Target, an ArsR-family DNA-binding transcriptional regulator from Actinomycetes: MTDFDADSWAARFTLLSDPTRLRLVAEMHAHPGSTVAELAAAVGITENAASQSIRALRDQGWVRSEKAGRMVRYEVVGDAIVHRILHDIIGVGHIAPGHGHDHAHP

Starting antibody Fv: VH: EVKLLESGPGLVAPSESLSITCTISGFSLTDYSVSWIRQPPGKGLEWLGVINKLGSTRFNSLFKSRLSITRDNSKSQVFLEMDSLQTDDTAMYYCAKTDDDGVLDYWGQGTSVTVSS VL: EIVMTQSPKFMSTSIGDRVNITCKATQNVFDFVTWYQQKPGQSPQALIFLASKRHTGVPARFTGSGSGTDFTLTINNVKSEDLADYFCLQNYFRPETFGSGTKLEIK

Structure prediction before any mutation:
Amino acid sequence: MTDFDADSWAARFTLLSDPTRLRLVAEMHAHPGSTVAELAAAVGITENAASQSIRALRDQGWVRSEKAGRMVRYEVVGDAIVHRILHDIIGVGHIAPGHGHDHAHP
Amino acid sequence: EVKLLESGPGLVAPSESLSITCTISGFSLTDYSVSWIRQPPGKGLEWLGVINKLGSTRFNSLFKSRLSITRDNSKSQVFLEMDSLQTDDTAMYYCAKTDDDGVLDYWGQGTSVTVSS
Amino acid sequence: EIVMTQSPKFMSTSIGDRVNITCKATQNVFDFVTWYQQKPGQSPQALIFLASKRHTGVPARFTGSGSGTDFTLTINNVKSEDLADYFCLQNYFRPETFGSGTKLEIK
Repeated sequence: MTDFDADSWAARFTLLSDPTRLRLVAEMHAHPGSTVAELAAAVGITENAASQSIRALRDQGWVRSEKAGRMVRYEVVGDAIVHRILHDIIGVGHIAPGHGHDHAHP
Repeated sequence: EVKLLESGPGLVAPSESLSITCTISGFSLTDYSVSWIRQPPGKGLEWLGVINKLGSTRFNSLFKSRLSITRDNSKSQVFLEMDSLQTDDTAMYYCAKTDDDGVLDYWGQGTSVTVSS
Repeated sequence: EIVMTQSPKFMSTSIGDRVNITCKATQNVFDFVTWYQQKPGQSPQALIFLASKRHTGVPARFTGSGSGTDFTLTINNVKSEDLADYFCLQNYFRPETFGSGTKLEIK
């Protein structure tokens, strides 16, 4: 029986109540290993805004980082519950082929 | 001590190009971004673009493809180029150090550019 | 792009007064607002960053408040050296955008 912590999950979901943060997570889900610069460009925010939002997402257990030389690369955490939640809310059925940055709407 | 100094042509004819050099000291271009800002006479500030510590650039869409920013890390210099100048491009042009919070924490003194026949 | 609507455009005040200058963003920029002071003939200098944090060397009489879309710079106990233009800048969305500025005059 899983131990459900409503306070912890409320904090994690509160972080995602912003459409820009949702778009950051969706981008990392579609393109694992993206850098801050790539993520910032994809969602139309500054690199310092992206860096701060990604730090918050990492601290609340949505994403993880891996250092590759001078660059840090980001992806959605491997947690099965997190992956299932994001997969269900993000969906893949309406995302156009390619990088997900074309004119197709999700 | 952090310092930035802009050097530009002063006077430019309409339809010509602008080139400004920002010479920096007291920090490395591989550690901090450099942003470009302009201020038309008696008016507000306009953000033009930035070159980040990895050498990638980004520009204000109002200027479309007229802008180019490059750098030479070994000379501690950043270069702004702007094409197809018109009289409304007359302004004081600044370079500024940009910290990790996006604060323009150190500005050059600016260089005045006048676009006139 | 994000429009920062700054008001008032002009303000005339007396030494010792309390002054409020506002910026309103067209979208939520969280606390990604920086206030700059530009004294006559000088380059701008940072006053307040992340909406409410004083930059190094800035007197305590300068305070920033707000988050989201509404931001205020407050100058308490105005001094003669506060004669300047004041600008907000949002740096959450691309491109970074300045407010149109507030000219503060001292009577």

The site comprises the target's helical residues T20, A37, A40, A41, E47, N48, A49, Q52 and S53, loop residues D18, G44, I45, T46 and R70, and strand residue M71. Binder residues are marked VH or VL, and numbering is sequential along each chain. All structures and outcomes come from computational prediction, and none has been checked by experiment.

In the starting design, which is the first lead, CDR-L3 lies along target G44 to T46, CDR-L1 reaches target D18, R21, N48, A49 and Q52, and VH N52 hydrogen-bonds to target E47.

## Variant 1: VH G102L and VL F32L

Combining VH G102L with VL F32L leaves the score essentially unchanged, and neither edit is kept. In CDR-H3, leucine only grazes target N48, as glycine does. In CDR-L1, VL F32 rests against target N48, A49 and Q52, whereas leucine loses Q52. New hydrogen bonds, from VL N28 to target D18 and from VL D31 to target Q52, may offset that loss.

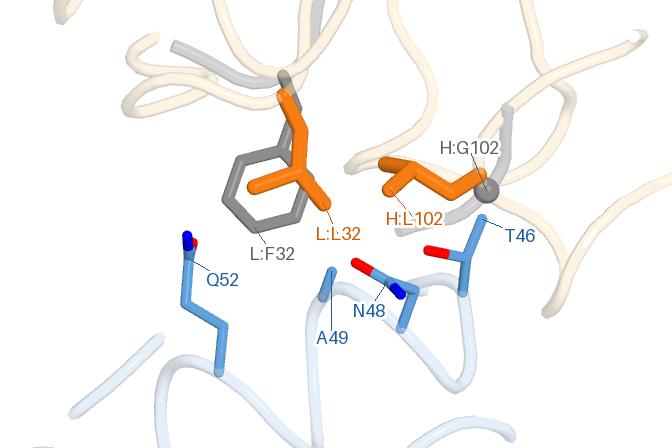
VL F32L and VH G102L near target T46, N48, A49 and Q52, with old side chains in gray, new ones in orange and target residues in blue. Here and below, any dashes link polar atoms that lie close in one sampled model; only those that persist from model to model count as bonds in the text.

## Variant 2: VL F32W and VL N91D

The variant carrying VL F32W and VL N91D is a poorer predicted binder than the current lead. In the lead, VL F32 covers target N48, A49 and Q52, and the backbone of VL N91 in CDR-L3 hydrogen-bonds to target T46. The variant cannot be placed reliably on the target. A larger ring might crowd the helix, or a new charge might be costly to bury, but the edits are not separated.

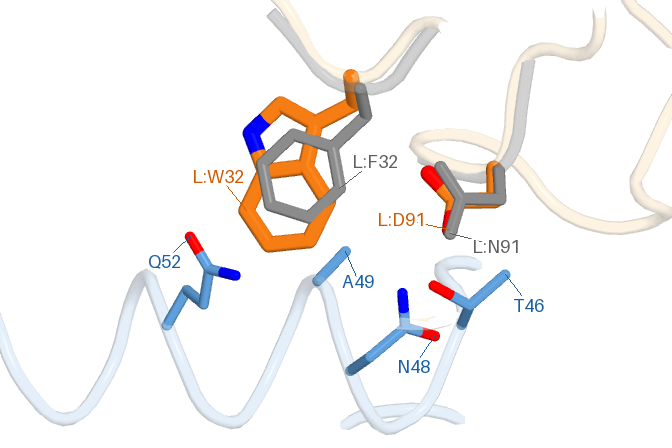
VL F32W and VL N91D, laid onto the earlier design's pose, with target T46, N48, A49 and Q52.

## Variant 3: VL F93I

VL F93I is disfavored by the calculation. The original CDR-L3 phenylalanine lies against target I45, and with isoleucine no dependable binding geometry emerges. Both side chains are hydrophobic, which suggests that the reach or flat face of the ring matters here.

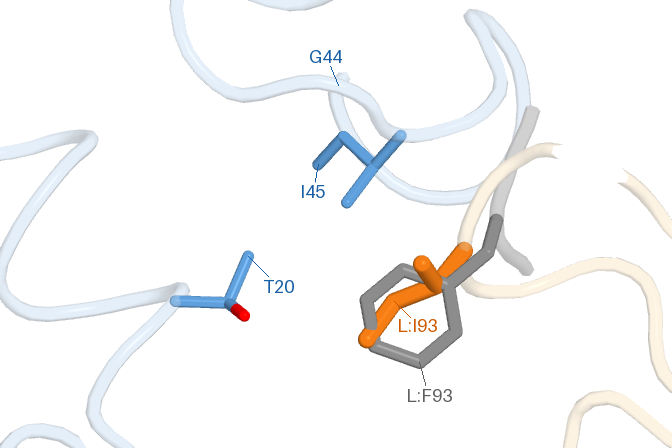
VL F93I beside target T20, G44 and I45.

## Variant 4: VL D31N

With VL D31N, the design is inferior by the score. This CDR-L1 aspartate makes no persistent target contact in the current lead, yet replacing it with a neutral amide leaves the modelled pose uncertain. The contacts offer no explanation.

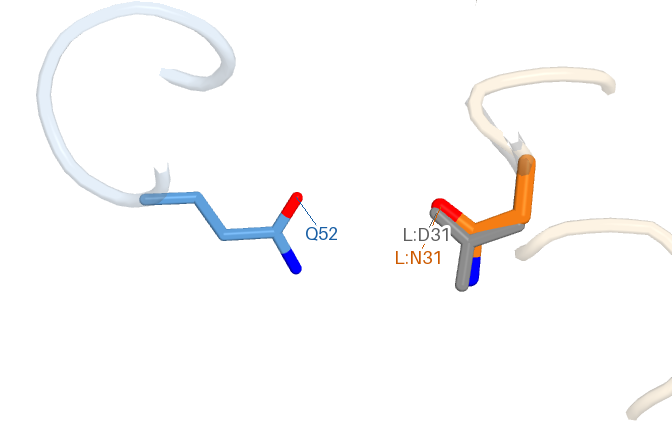
VL D31N with target Q52.

## Variant 5: VH Y32H

VH Y32H makes no appreciable difference to predicted binding and is not retained. Neither tyrosine nor histidine at this CDR-H1 position engages the target consistently, which fits the neutral result.

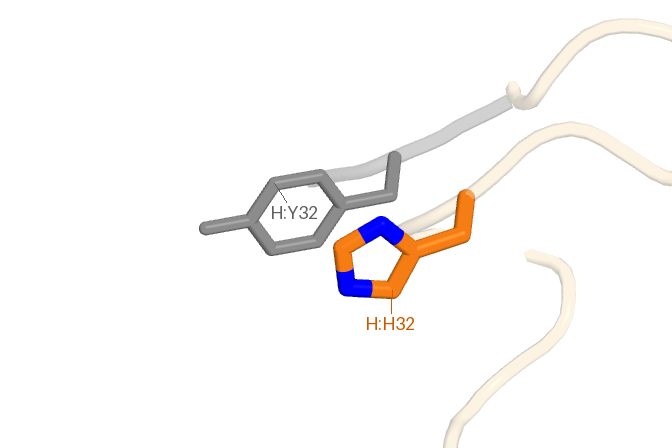
VH Y32H, with no target residue near enough to draw.

## Variant 6: VH R58K and VL F93A

Together, VH R58K and VL F93A are expected to give a weaker binder. In the current lead, VH R58 in CDR-H2 only brushes target T46, while VL F93 contacts target I45. The variant has no trustworthy placement. Removing the ring could leave I45 uncovered, in line with variant 3, though the lysine may also contribute.

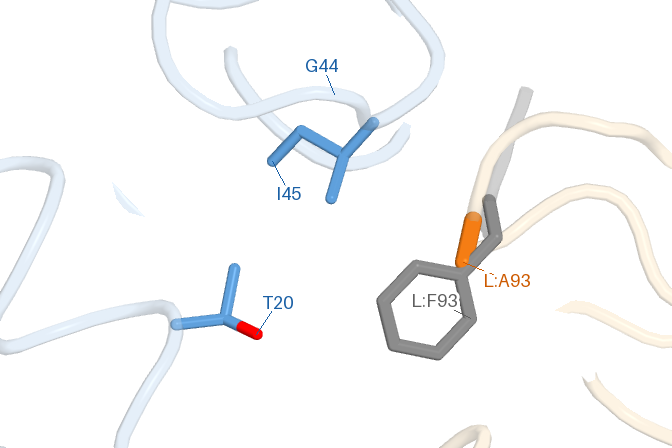
VL F93A near target T20, G44 and I45.

## Variant 7: VL R94Y

VL R94Y yields a poorer predicted binder. The CDR-L3 arginine lies against target A41, G44 and I45, forms a main-chain hydrogen bond with G44, and also bonds to the backbone of I45. With tyrosine, the prediction does not settle on a pose. A broad, rigid ring may be hard to accommodate where the two backbones run so close.

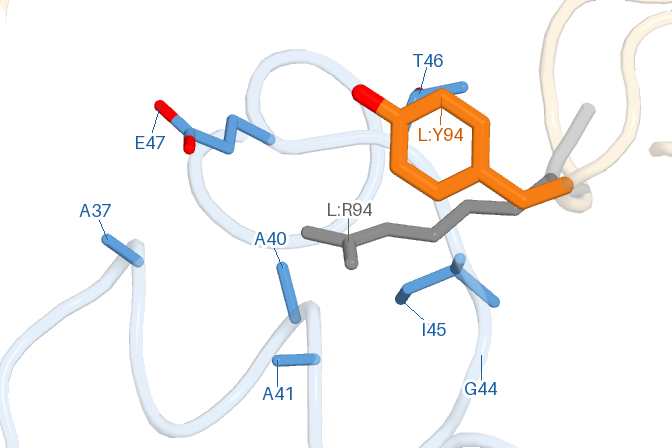
VL R94Y with target A37, A40, A41 and G44 to E47.

## Variant 8: VH T30N and VL Y92L

The calculation disfavors VH T30N paired with VL Y92L. VH T30 in CDR-H1 has no stable contact in the current lead. By contrast, VL Y92 in CDR-L3 sits against target T20, I45 and A49 and pairs its backbone with that of T46. The variant's position on the target is uncertain. Lost aromatic packing is a plausible cause, but neither edit is tested alone.

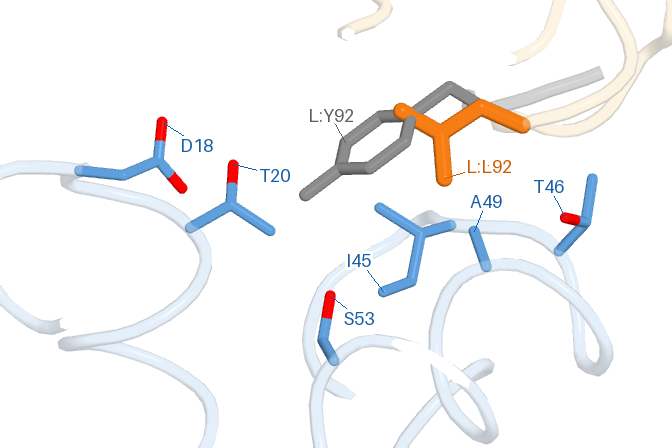
VL Y92L, superposed on the earlier design's pose, with target D18, T20, I45, T46, A49 and S53.

## Variant 9: VH K53L

VH K53L is inferior to the current lead by the score. The CDR-H2 lysine has no lasting contact with the target, and the leucine variant gives no reliable complex. Trading a charged side chain for a hydrophobic one could affect the loop indirectly, but the contacts do not account for the result.

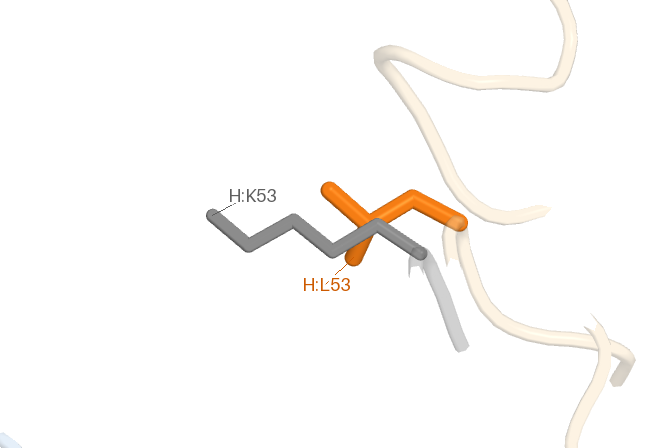
VH K53L, with no target residue within drawing range.

## Variant 10: VL F93Y and VL R94V

With VL F93Y and VL R94V, the design is expected to be a much stronger binder, and it becomes the current lead. VL Y93 preserves the aromatic contact with target I45. VL V94 keeps the main-chain bond to target G44 and nestles against I45 and T46, giving up the arginine's contact with A41 and its bond to the I45 backbone. VH R58 now takes over both of those roles.

A compact, β-branched valine may suit this close backbone pairing and leave room for VH R58, as the tyrosine of variant 7 might not. The gain nevertheless belongs to the pair, since neither edit is isolated.

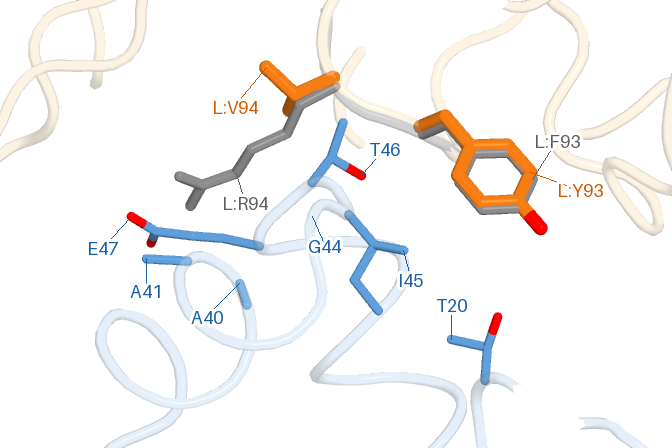
VL R94V and VL F93Y with target T20, A40, A41 and G44 to E47.

## Variant 11: VH T98I

VH T98I scores about level with the current lead and is not carried forward. This CDR-H3 position makes no regular target contact as threonine or isoleucine, so the added hydrophobic surface apparently has no partner.

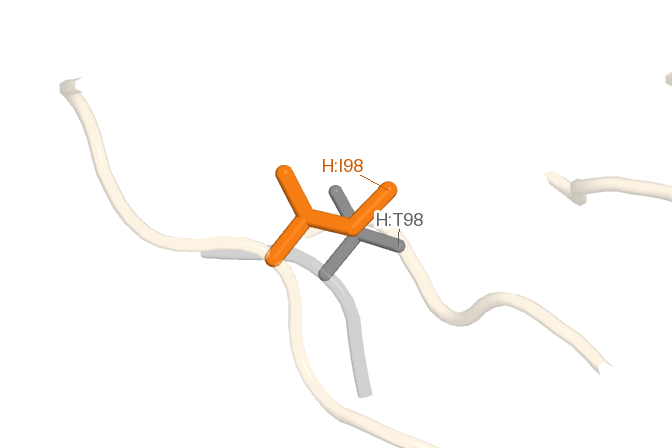
VH T98I, with no target residue close enough to show.

## Variant 12: VL F30Y

VL F30Y gives a better predicted binder and becomes the current lead. In the preceding lead, this CDR-L1 phenylalanine rests on target D18. Tyrosine retains that contact and adds a hydrogen bond to D18. The gain probably comes from the hydroxyl, which offers the acidic residue a donor without sacrificing the ring.

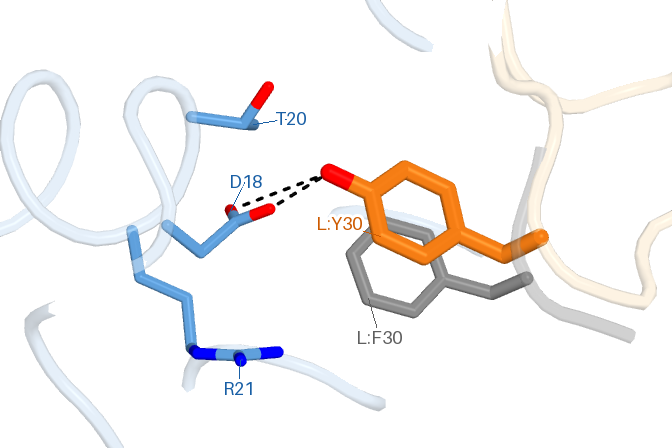
VL F30Y near target D18, T20 and R21.

## Variant 13: VL D31N

VL D31N, now made on the current lead, is neither favored nor disfavored and is not kept. Neither aspartate nor asparagine holds a steady target contact. The same edit is unfavorable in variant 4, so its effect seems to depend on the surrounding design, perhaps because the revised interface better tolerates peripheral changes.

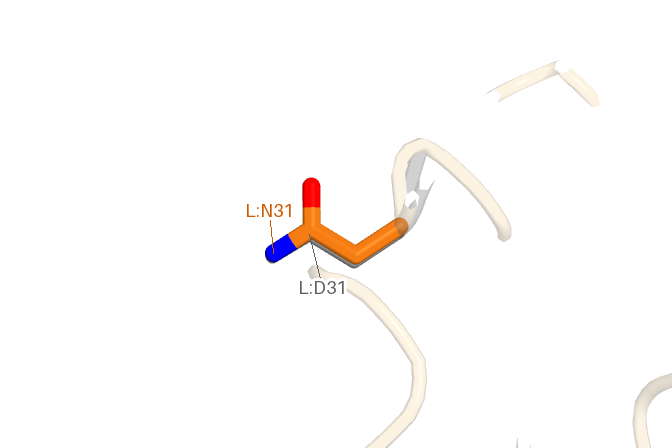
VL D31N, with no target residue near enough to appear.

## Variant 14: VH N52D and VL Y30F

VH N52D combined with VL Y30F is far inferior by the score. In the current lead, VH N52 in CDR-H2 touches and hydrogen-bonds to target E47, and VL Y30 does the same with target D18. The variant has no well-defined pose. Both edits remove a donor facing an acidic residue, and aspartate could also repel E47. Because the reversion alone would simply restore variant 10, the size of the drop suggests that VH N52D contributes.

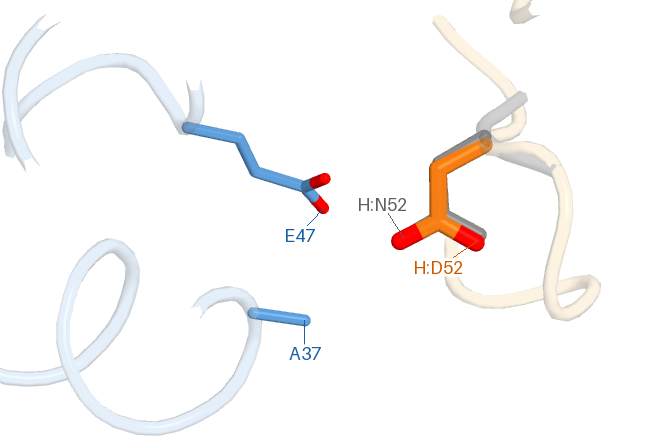
VH N52D with target A37 and E47.

## Variant 15: VH G102D

VH G102D is expected to weaken binding relative to the current lead. Glycine makes only a glancing contact with target N48, whereas aspartate presses against it, so closer contact brings no predicted benefit. Since leucine is tolerated alongside VL F32L in variant 1, the cost may lie in partly burying a charge rather than in adding a side chain.

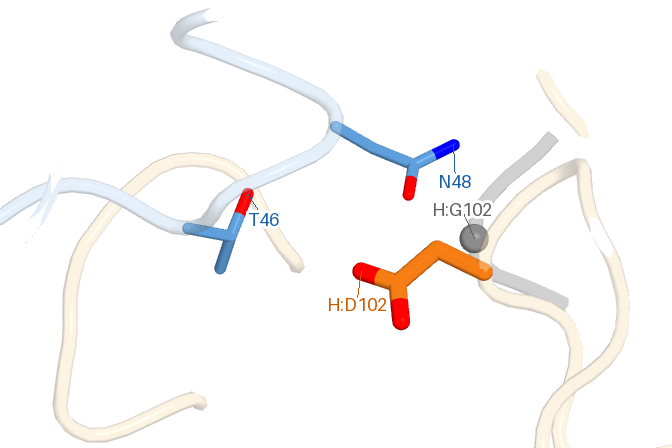
VH G102D near target T46 and N48.

## Final design and target preferences

The best design is variant 12, which carries VL F30Y, F93Y and R94V. It is a far better predicted binder than the starting Fv, and its modelled interface is of moderate confidence.

Final sequence: VH: EVKLLESGPGLVAPSESLSITCTISGFSLTDYSVSWIRQPPGKGLEWLGVINKLGSTRFNSLFKSRLSITRDNSKSQVFLEMDSLQTDDTAMYYCAKTDDDGVLDYWGQGTSVTVSS VL: EIVMTQSPKFMSTSIGDRVNITCKATQNVYDFVTWYQQKPGQSPQALIFLASKRHTGVPARFTGSGSGTDFTLTINNVKSEDLADYFCLQNYYVPETFGSGTKLEIK

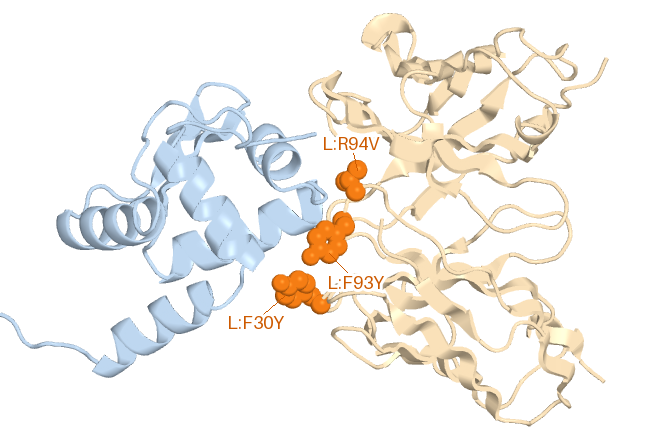
The whole final complex, with the target in pale blue, the binder in pale orange and side chains that differ from the start as orange spheres.

The predictions favor an interface built around target G44 to T46. The backbones of VL N91, Y92 and V94 hydrogen-bond to this loop, VL E96 rests on T46, and VH R58 contacts A41 and the I45 backbone. Aromatic side chains at VL 92 and 93 cover I45, with compact valine at VL 94 favored in combination with VL Y93.

At target D18 and E47, the predictions favor neutral hydrogen-bond donors, supplied by VL Y30 and VH N52. VL F32 covers target N48, A49 and Q52, although leucine is tolerated there in a paired edit. The final model also shows a salt bridge from VH D31 to target R70, and backbone hydrogen bonds from VH T30 to R70 and from VH D100 to target N48, whose contributions are not isolated.

The calculations argue against isoleucine at VL 93, tyrosine at VL 94, leucine at VH 53 and aspartate at VH 102. On the less direct evidence of paired edits, they also discourage aspartate opposite target E47, smaller aliphatic side chains at VL 92 or 93, and VL W32 together with VL D91.